A tyrosine on a helix is the landmark of this site on DNA gyrase from Eubacteriales, which spans helical surface and neighbouring loops. The binder is an antibody Fv.

Target sequence: MSITEETRREGHAAVDKAKRQAMILGCLHGRQMTARQIAYELGFSDLNAVKPRLTELRKAGRVKAVGKQKDPLTGVSVAVYEVVERCWKTVT

Starting Fv: VH: QITLKESGPTLVKPTQTLTLTCTVSGFSVEFRQVHWIRQPPGKALEWLGVIYGTGIKKYNAAFMSRLTITKDNSKNQVVLTMNNMDPVDTATYYCARPDLSGPGFKYWGQGTLVTVSS VL: DIQMTQSPSSLSASVGDRVTITCKASQDISKYLAWYQQKPGKAPKLLIYDASSRATGVPDRFSGSGYGTDFTFTISSLQPEDIATYFCQQGYGGSDTFGQGTKLEIK

The two are predicted to dock like this:
């Protein structure tokens, strides 16, 4: 894999991450969801498609954790997220 | 309330293309997945495919050569297109959606029977 | 493709009986299995998801268990309105498959 191909892939990954953040926010609109529920709804097989994006959105103040529920696959308590409502209204 | 409703022709001739529309309310296809499932008379359900809110699509391998699923976010509609229809494709066609809490189709349309015959 | 082998294909039982139906997956599907009831001329009704979780509004006489490849659906006390065909469905990965169904009749 050439350095040029690697740089092109990194550019596409950044755009893909931004689009994924937008879809996660839309998916959470009016709803509360775990990372696994978001991944399932959006068609991602790997939680790594969602969890880093949720961390970024949480640090940016766009989503917040509002509770926990048991993950049916692992049995572990995992965070439940929702959108911070005021942020998306002010972006227009 | 969440509803899904299938619409389109009920009679199709062999070799023709079937187009069915699933019109939904109570949720947005922009962010929610919708599946197509059919049931030949007296037989088991057959999963055809899914379109996700992202636009990602997955098809049953048995049908993928002649199956297309698209959506129109502004109309809140999902469209099934199936080419080269044959009498064995006679079935009730459903659109359906899982609950956000896990797999399994919580919400179903009433279904539409499509008959393929000369 | 993940094959779902459902048994029995038909079953006759009396009101009040305990009814058990099984599904076997051709590979490990974790807990991603659902059970449906379908009456003639109607769309399927989801009863159980994630192998053992009861859908909202479903009576507690309906239950499910299992993990991996072997799954069981139980009606603890059969009622007359439970006459229907019952299907399992795997939701693992991106290609769902259904069992062939069990037709349940009352003696």

Every structure here, and every gain, loss or lack of change in binding, is a computational estimate rather than a measurement. Antibody residues are marked HC (heavy chain) or LC (light chain), and unmarked residues belong to the target. Numbering is sequential along each chain.

At the start, HC Q33 and HC P98 rest against that tyrosine, Y40. CDR-H1 also covers M23, G26 and C27, CDR-H2 follows L42 to F44, CDR-H3 reaches R31 and M33, and the light chain touches P72. Each trial is compared with the template, the best design so far.

## Trial 1: HC F31S

HC F31S, in CDR-H1, is expected to give a much weaker binder. The phenylalanine lies against M23 and G26, where glycine's lack of a side chain leaves room for a ring on the helix. With serine, the Fv cannot be placed reliably, probably because a small polar group leaves that surface uncovered.

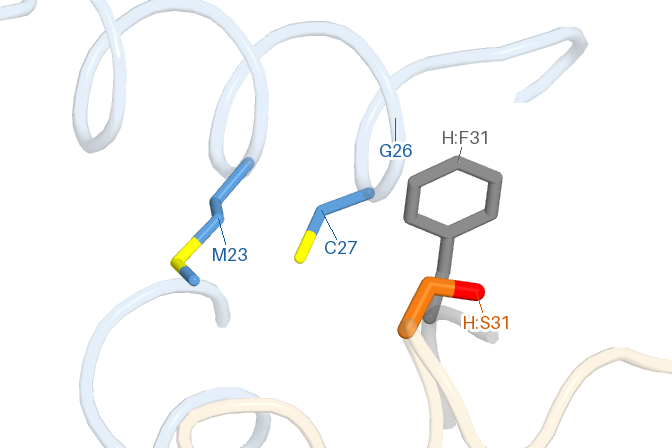
HC F31S beside M23, G26 and C27, with the old side chain gray, the new one orange and target residues blue. Here and below, any dashes link polar atoms that lie close in one sampled model; the text goes by what most predictions agree on, which may be fewer bonds.

## Trial 2: HC L100F

With HC L100F in CDR-H3, we expect a much stronger binder, and this becomes the template. Both side chains lean on R31 and M33, while LC Y32 gains a contact with L73. The ring may fit well against arginine and methionine, but its unchanged partners do not explain so large a gain.

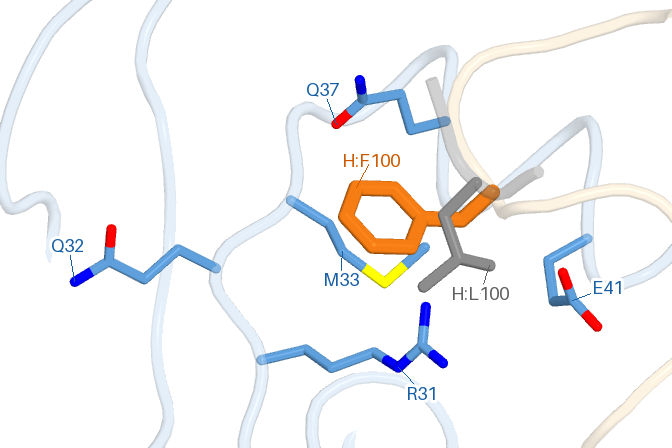
HC L100F with R31, Q32, M33, Q37 and E41.

## Trial 3: HC G102N

The CDR-H3 substitution HC G102N is expected to make a weaker binder. Glycine grazes Y40, whereas asparagine finds no lasting partner, and LC Y32 shifts from L73 to P72. The loop may need glycine's small size or backbone freedom here.

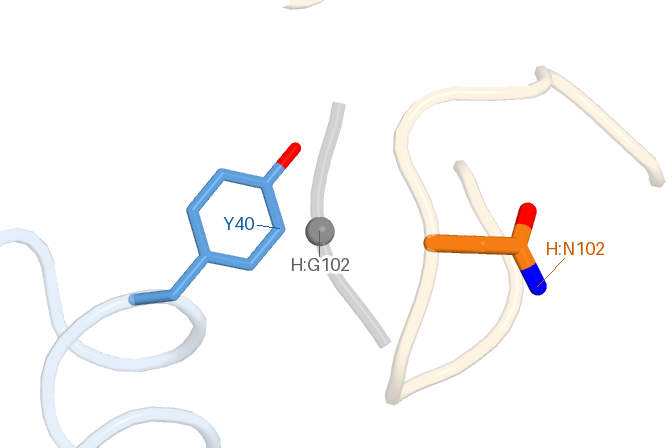
HC G102N near Y40.

## Trial 4: HC F31M

A much weaker binder is expected from HC F31M. The ring's packing against M23 and G26 gives way to glancing contacts with G26 and E41. Next door, HC R32 loses its packing and backbone hydrogen bond with C27, although it leaves the like charge of R31 and forms a salt bridge with E41. LC Y32 picks up P72, and LC Y92 picks up L73. Apparently a flexible hydrophobic chain cannot stand in for the flat ring, even with these additions.

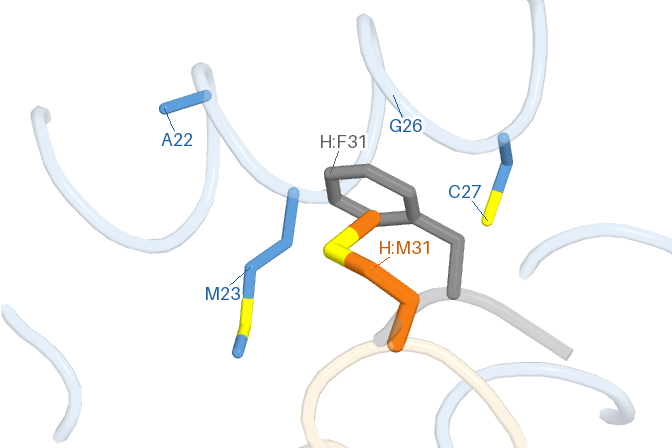
HC F31M with A22, M23, G26 and C27.

## Trial 5: HC P98Y

The HC P98Y variant, altered in CDR-H3, is expected to be a far weaker binder. Proline sits against Y40, and with tyrosine no dependable binding arrangement emerges. The substitution may both crowd the site and remove a backbone restraint that shapes the loop.

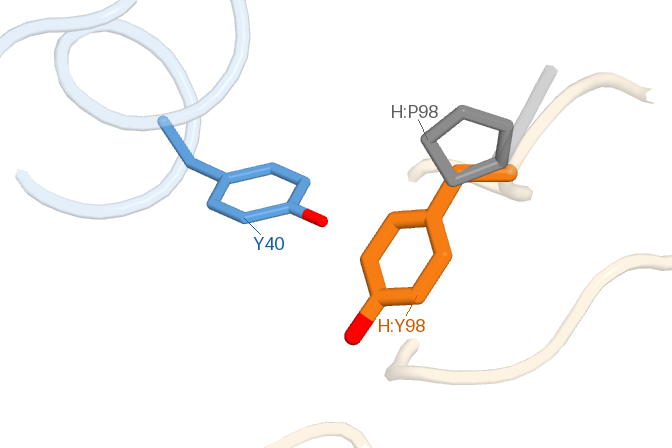
HC P98Y beside Y40.

## Trial 6: LC K31D

Reversing a CDR-L1 charge with LC K31D is expected to yield a much weaker binder. Lysine and aspartate each only brush P72, though neighbouring LC Y32 loses L73. That seems too little to explain the drop. An unfavourable electrostatic change is possible, but no specific charge pair shows it.

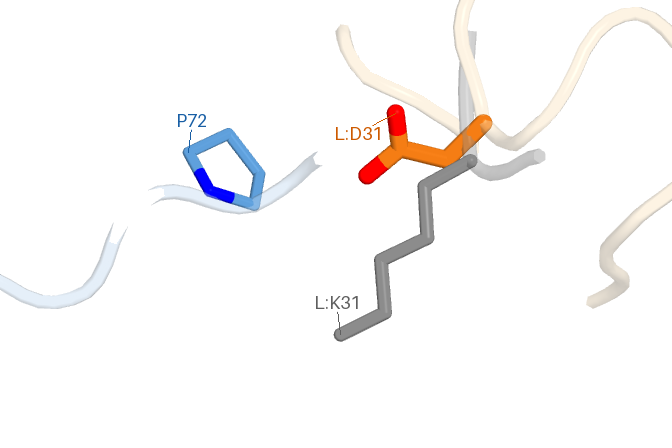
LC K31D near P72.

## Trial 7: HC P103E

HC P103E, in CDR-H3, is predicted to be a much weaker binder. In the template this proline rests on Y40, while the glutamate variant has no trustworthy placement on the target. A carboxylate is plausibly a poor replacement for a nonpolar surface beside an aromatic ring.

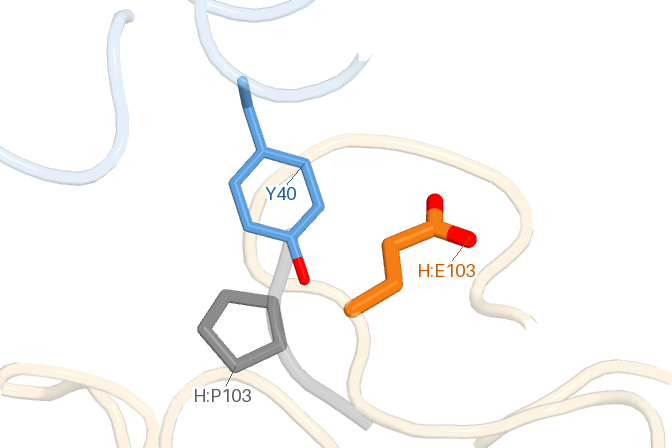
HC P103E beside Y40, with the variant laid onto the template's pose.

## Trial 8: LC Y92I

LC Y92I, in CDR-L3, is expected to be a comparable binder, and the template keeps its tyrosine. Neither side chain holds a steady contact with the target, which probably explains why exchanging a ring for a branched chain matters so little.

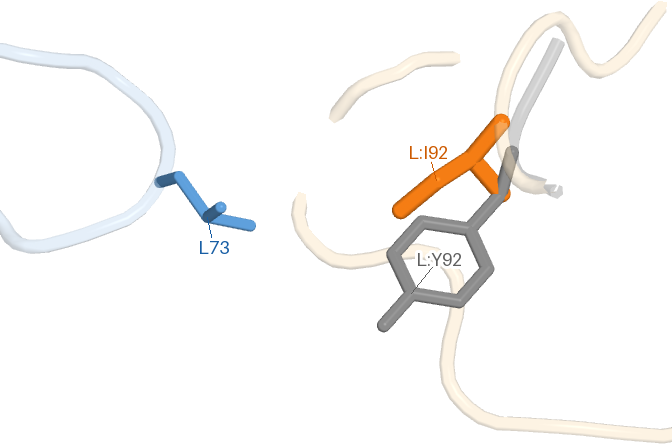
LC Y92I with L73.

## Trial 9: HC P98K

For HC P98K, the expectation is a much weaker binder. Lysine hydrogen-bonds to Y40 but gives up proline's packing against it. Taken with the tyrosine variant, this suggests that the position needs proline's compact, constrained ring, and that a hydrogen bond from a mobile side chain is poor compensation.

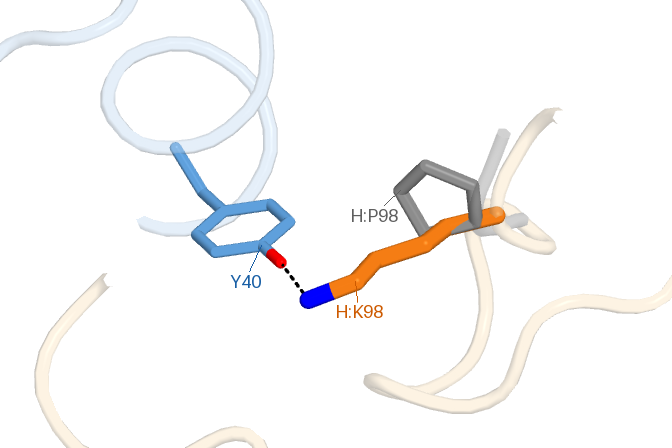
HC P98K beside Y40.

## Trial 10: HC G102S

HC G102S is expected to produce a weaker binder. Glycine's light touch on Y40 disappears and serine makes no stable contact, although LC Y32 gains P72. Since serine and asparagine both cost something, even a modest side chain may disturb this part of CDR-H3.

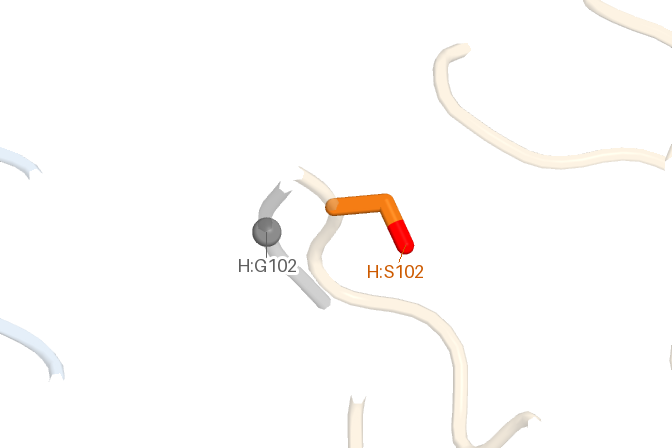
HC G102S, with the old binder laid onto the new pose and no target residue close enough to draw.

## Trial 11: HC T54N

In CDR-H2, HC T54N is expected to give a far weaker binder. Threonine hydrogen-bonds to the L42 backbone and nestles against L42 and F44. Asparagine bonds to the backbones of both L42 and G43 and packs against them, and HC F31 gains C27. However, both this position and HC I56 lose F44. The extra polar contacts seem not to repay the loss of that hydrophobic packing.

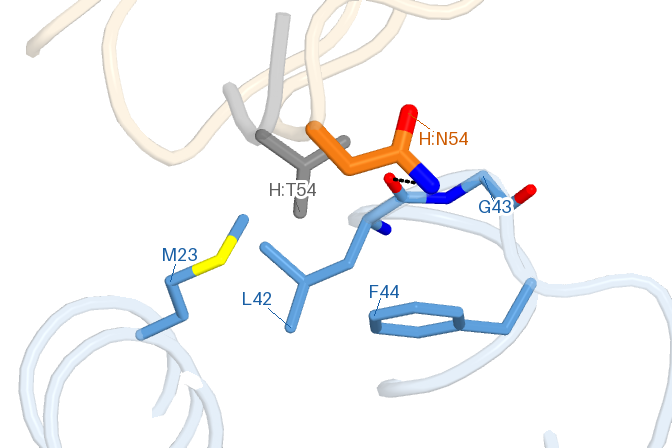
HC T54N with M23, L42, G43 and F44.

## Trial 12: HC Y52G

Removing a CDR-H2 side chain through HC Y52G leaves what is expected to be a much weaker binder. Tyrosine lies across L42 and G43, and without it the complex cannot be modelled with confidence. The ring probably supplies a broad surface against the backbone where the target's helix turns into a loop.

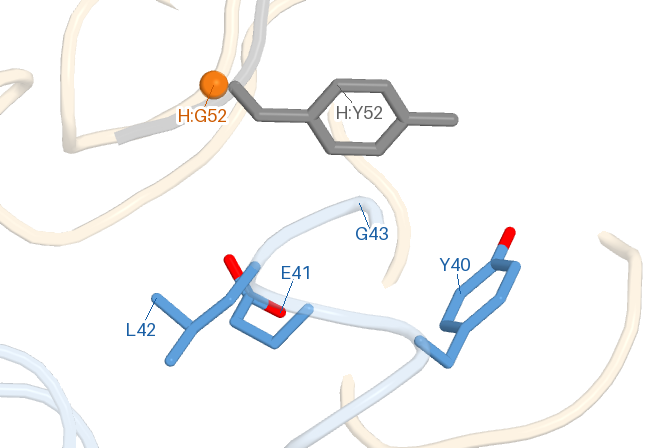
HC Y52G with Y40, E41, L42 and G43, the variant laid onto the template's pose.

## Trial 13: HC F31Y

We expect a weaker binder from HC F31Y. Tyrosine preserves the contacts with M23 and G26. Meanwhile LC S30 gains a hydrogen bond to the P72 backbone, LC Y32 meets P72 and LC Y92 meets L73, so the contacts do not explain the decline. Keeping the ring may be why it costs less than serine or methionine, while the hydroxyl may be awkward to accommodate.

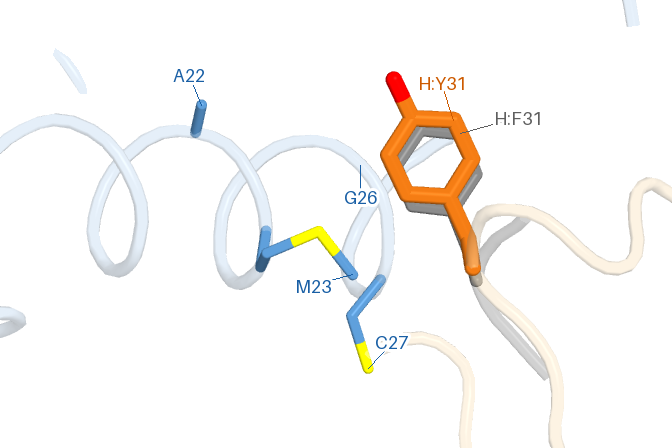
HC F31Y with A22, M23, G26 and C27.

## Trial 14: HC K58S

The CDR-H2 variant HC K58S is expected to be a weaker binder. Lysine just reaches G43, and the shorter serine has no persistent contact. So faint an interaction is a thin explanation, and lysine's charge or its support of the loop may also contribute.

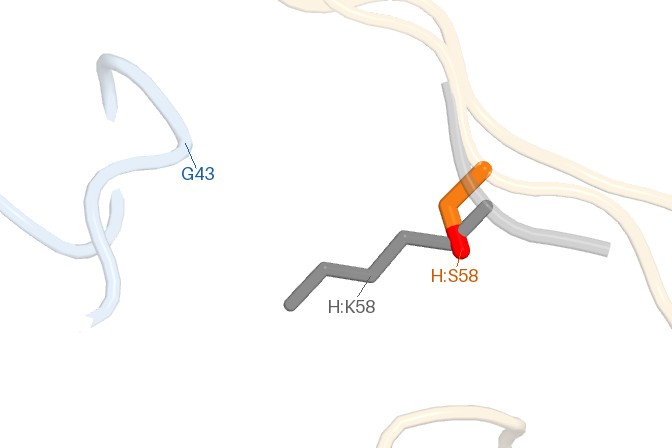
HC K58S near G43.

## Trial 15: HC P103R

HC P103R is expected to make a much stronger binder, and it joins HC L100F in the template. Arginine takes over proline's packing against Y40. Elsewhere HC Q33 gains packing with E41, LC S30 hydrogen-bonds to the P72 backbone, and LC Y32 settles against P72. A cation–π interaction with Y40 would fit the contrast with glutamate, though that is an inference.

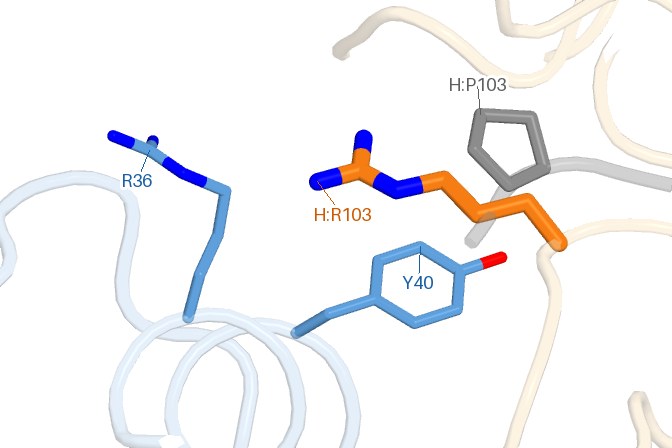
HC P103R with R36 and Y40.

## Trial 16: HC Y52L

With HC Y52L, a far weaker binder is expected. The ring that covers L42 and G43 is gone, and as with glycine, the Fv finds no convincing position. Hydrophobic bulk alone seems insufficient, although these variants do not separate the value of tyrosine's ring from that of its hydroxyl.

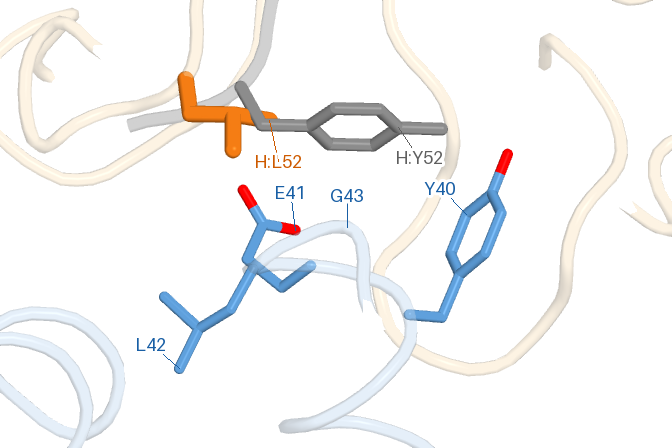
HC Y52L with Y40, E41, L42 and G43.

## Trial 17: HC F100V

A stronger binder is expected from HC F100V, so the template now carries valine here alongside HC R103. Valine keeps the contacts with R31 and M33. HC D99 gains a salt bridge to R31, and HC R32 no longer sits close to that like charge. The benefit may come from this better arrangement of charges. Size alone cannot explain it, since phenylalanine outperforms the smaller leucine in the earlier background.

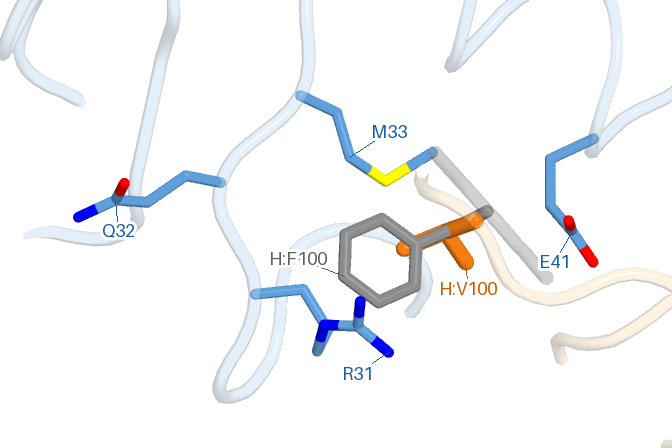
HC F100V with R31, Q32, M33 and E41.

## Trial 18: HC R103Y

HC R103Y is expected to be a much weaker binder. Tyrosine still lies against Y40, and new packing appears between HC P98 and Y40 and between HC R32 and E41. Against that, HC T54 loses M23, and the framework residue LC Y67 loses its hydrogen bond to the P72 backbone. Proline, tyrosine and arginine all contact Y40, so arginine's advantage plausibly lies in its charge and reach.

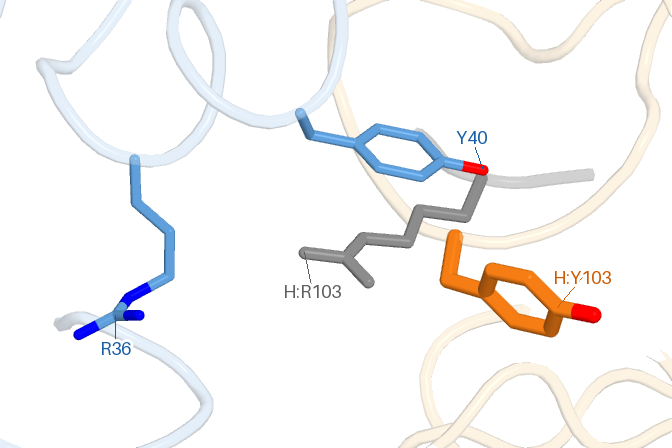
HC R103Y with R36 and Y40.

## The final design and what the target wants

The best design is the template from trial 17, HC L100V/P103R relative to the start. It is expected to be a much stronger binder than the starting Fv, and its interface is modelled with confidence.

Final Fv: VH: QITLKESGPTLVKPTQTLTLTCTVSGFSVEFRQVHWIRQPPGKALEWLGVIYGTGIKKYNAAFMSRLTITKDNSKNQVVLTMNNMDPVDTATYYCARPDVSGRGFKYWGQGTLVTVSS VL: DIQMTQSPSSLSASVGDRVTITCKASQDISKYLAWYQQKPGKAPKLLIYDASSRATGVPDRFSGSGYGTDFTFTISSLQPEDIATYFCQQGYGGSDTFGQGTKLEIK

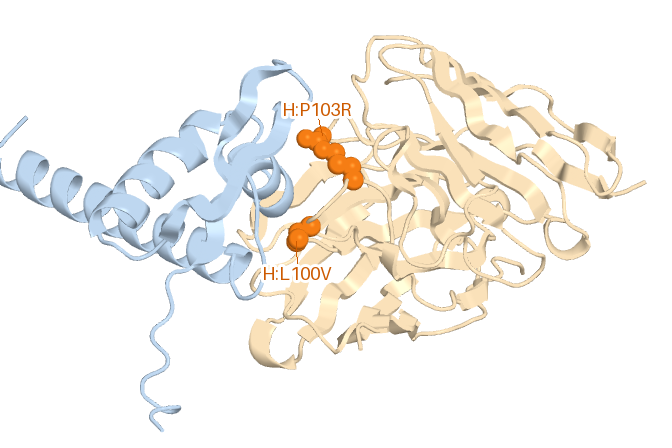
The whole final complex, with the target pale blue, the binder pale orange and the HC L100V/P103R side chains as orange spheres.

Around Y40, the predictions favour arginine at HC 103 over proline, tyrosine or glutamate, with HC Q33 engaging both Y40 and E41. They also favour keeping HC P98 and HC G102, perhaps for loop shape, since neither is a main contact in the final complex. At R31 and M33 they favour a hydrophobic residue at HC 100, with valine preferred in the final background and HC D99 pairing with the target's arginine.

Elsewhere, predicted binding is best with phenylalanine at HC 31 over M23 and G26, tyrosine at HC 52 over L42 and G43, and threonine at HC 54, which combines a backbone hydrogen bond with packing against F44 alongside HC I56. The light chain gathers around P72 through LC S30, LC K31, LC Y32 and LC Y67. Lysine is preferred to aspartate at LC 31 and to serine at HC 58, while LC 92 tolerates isoleucine.

The predictions argue against removing the aromatic rings at HC 31 and HC 52, placing acids at HC 103 or LC 31, and trading close packing for extra hydrogen bonds.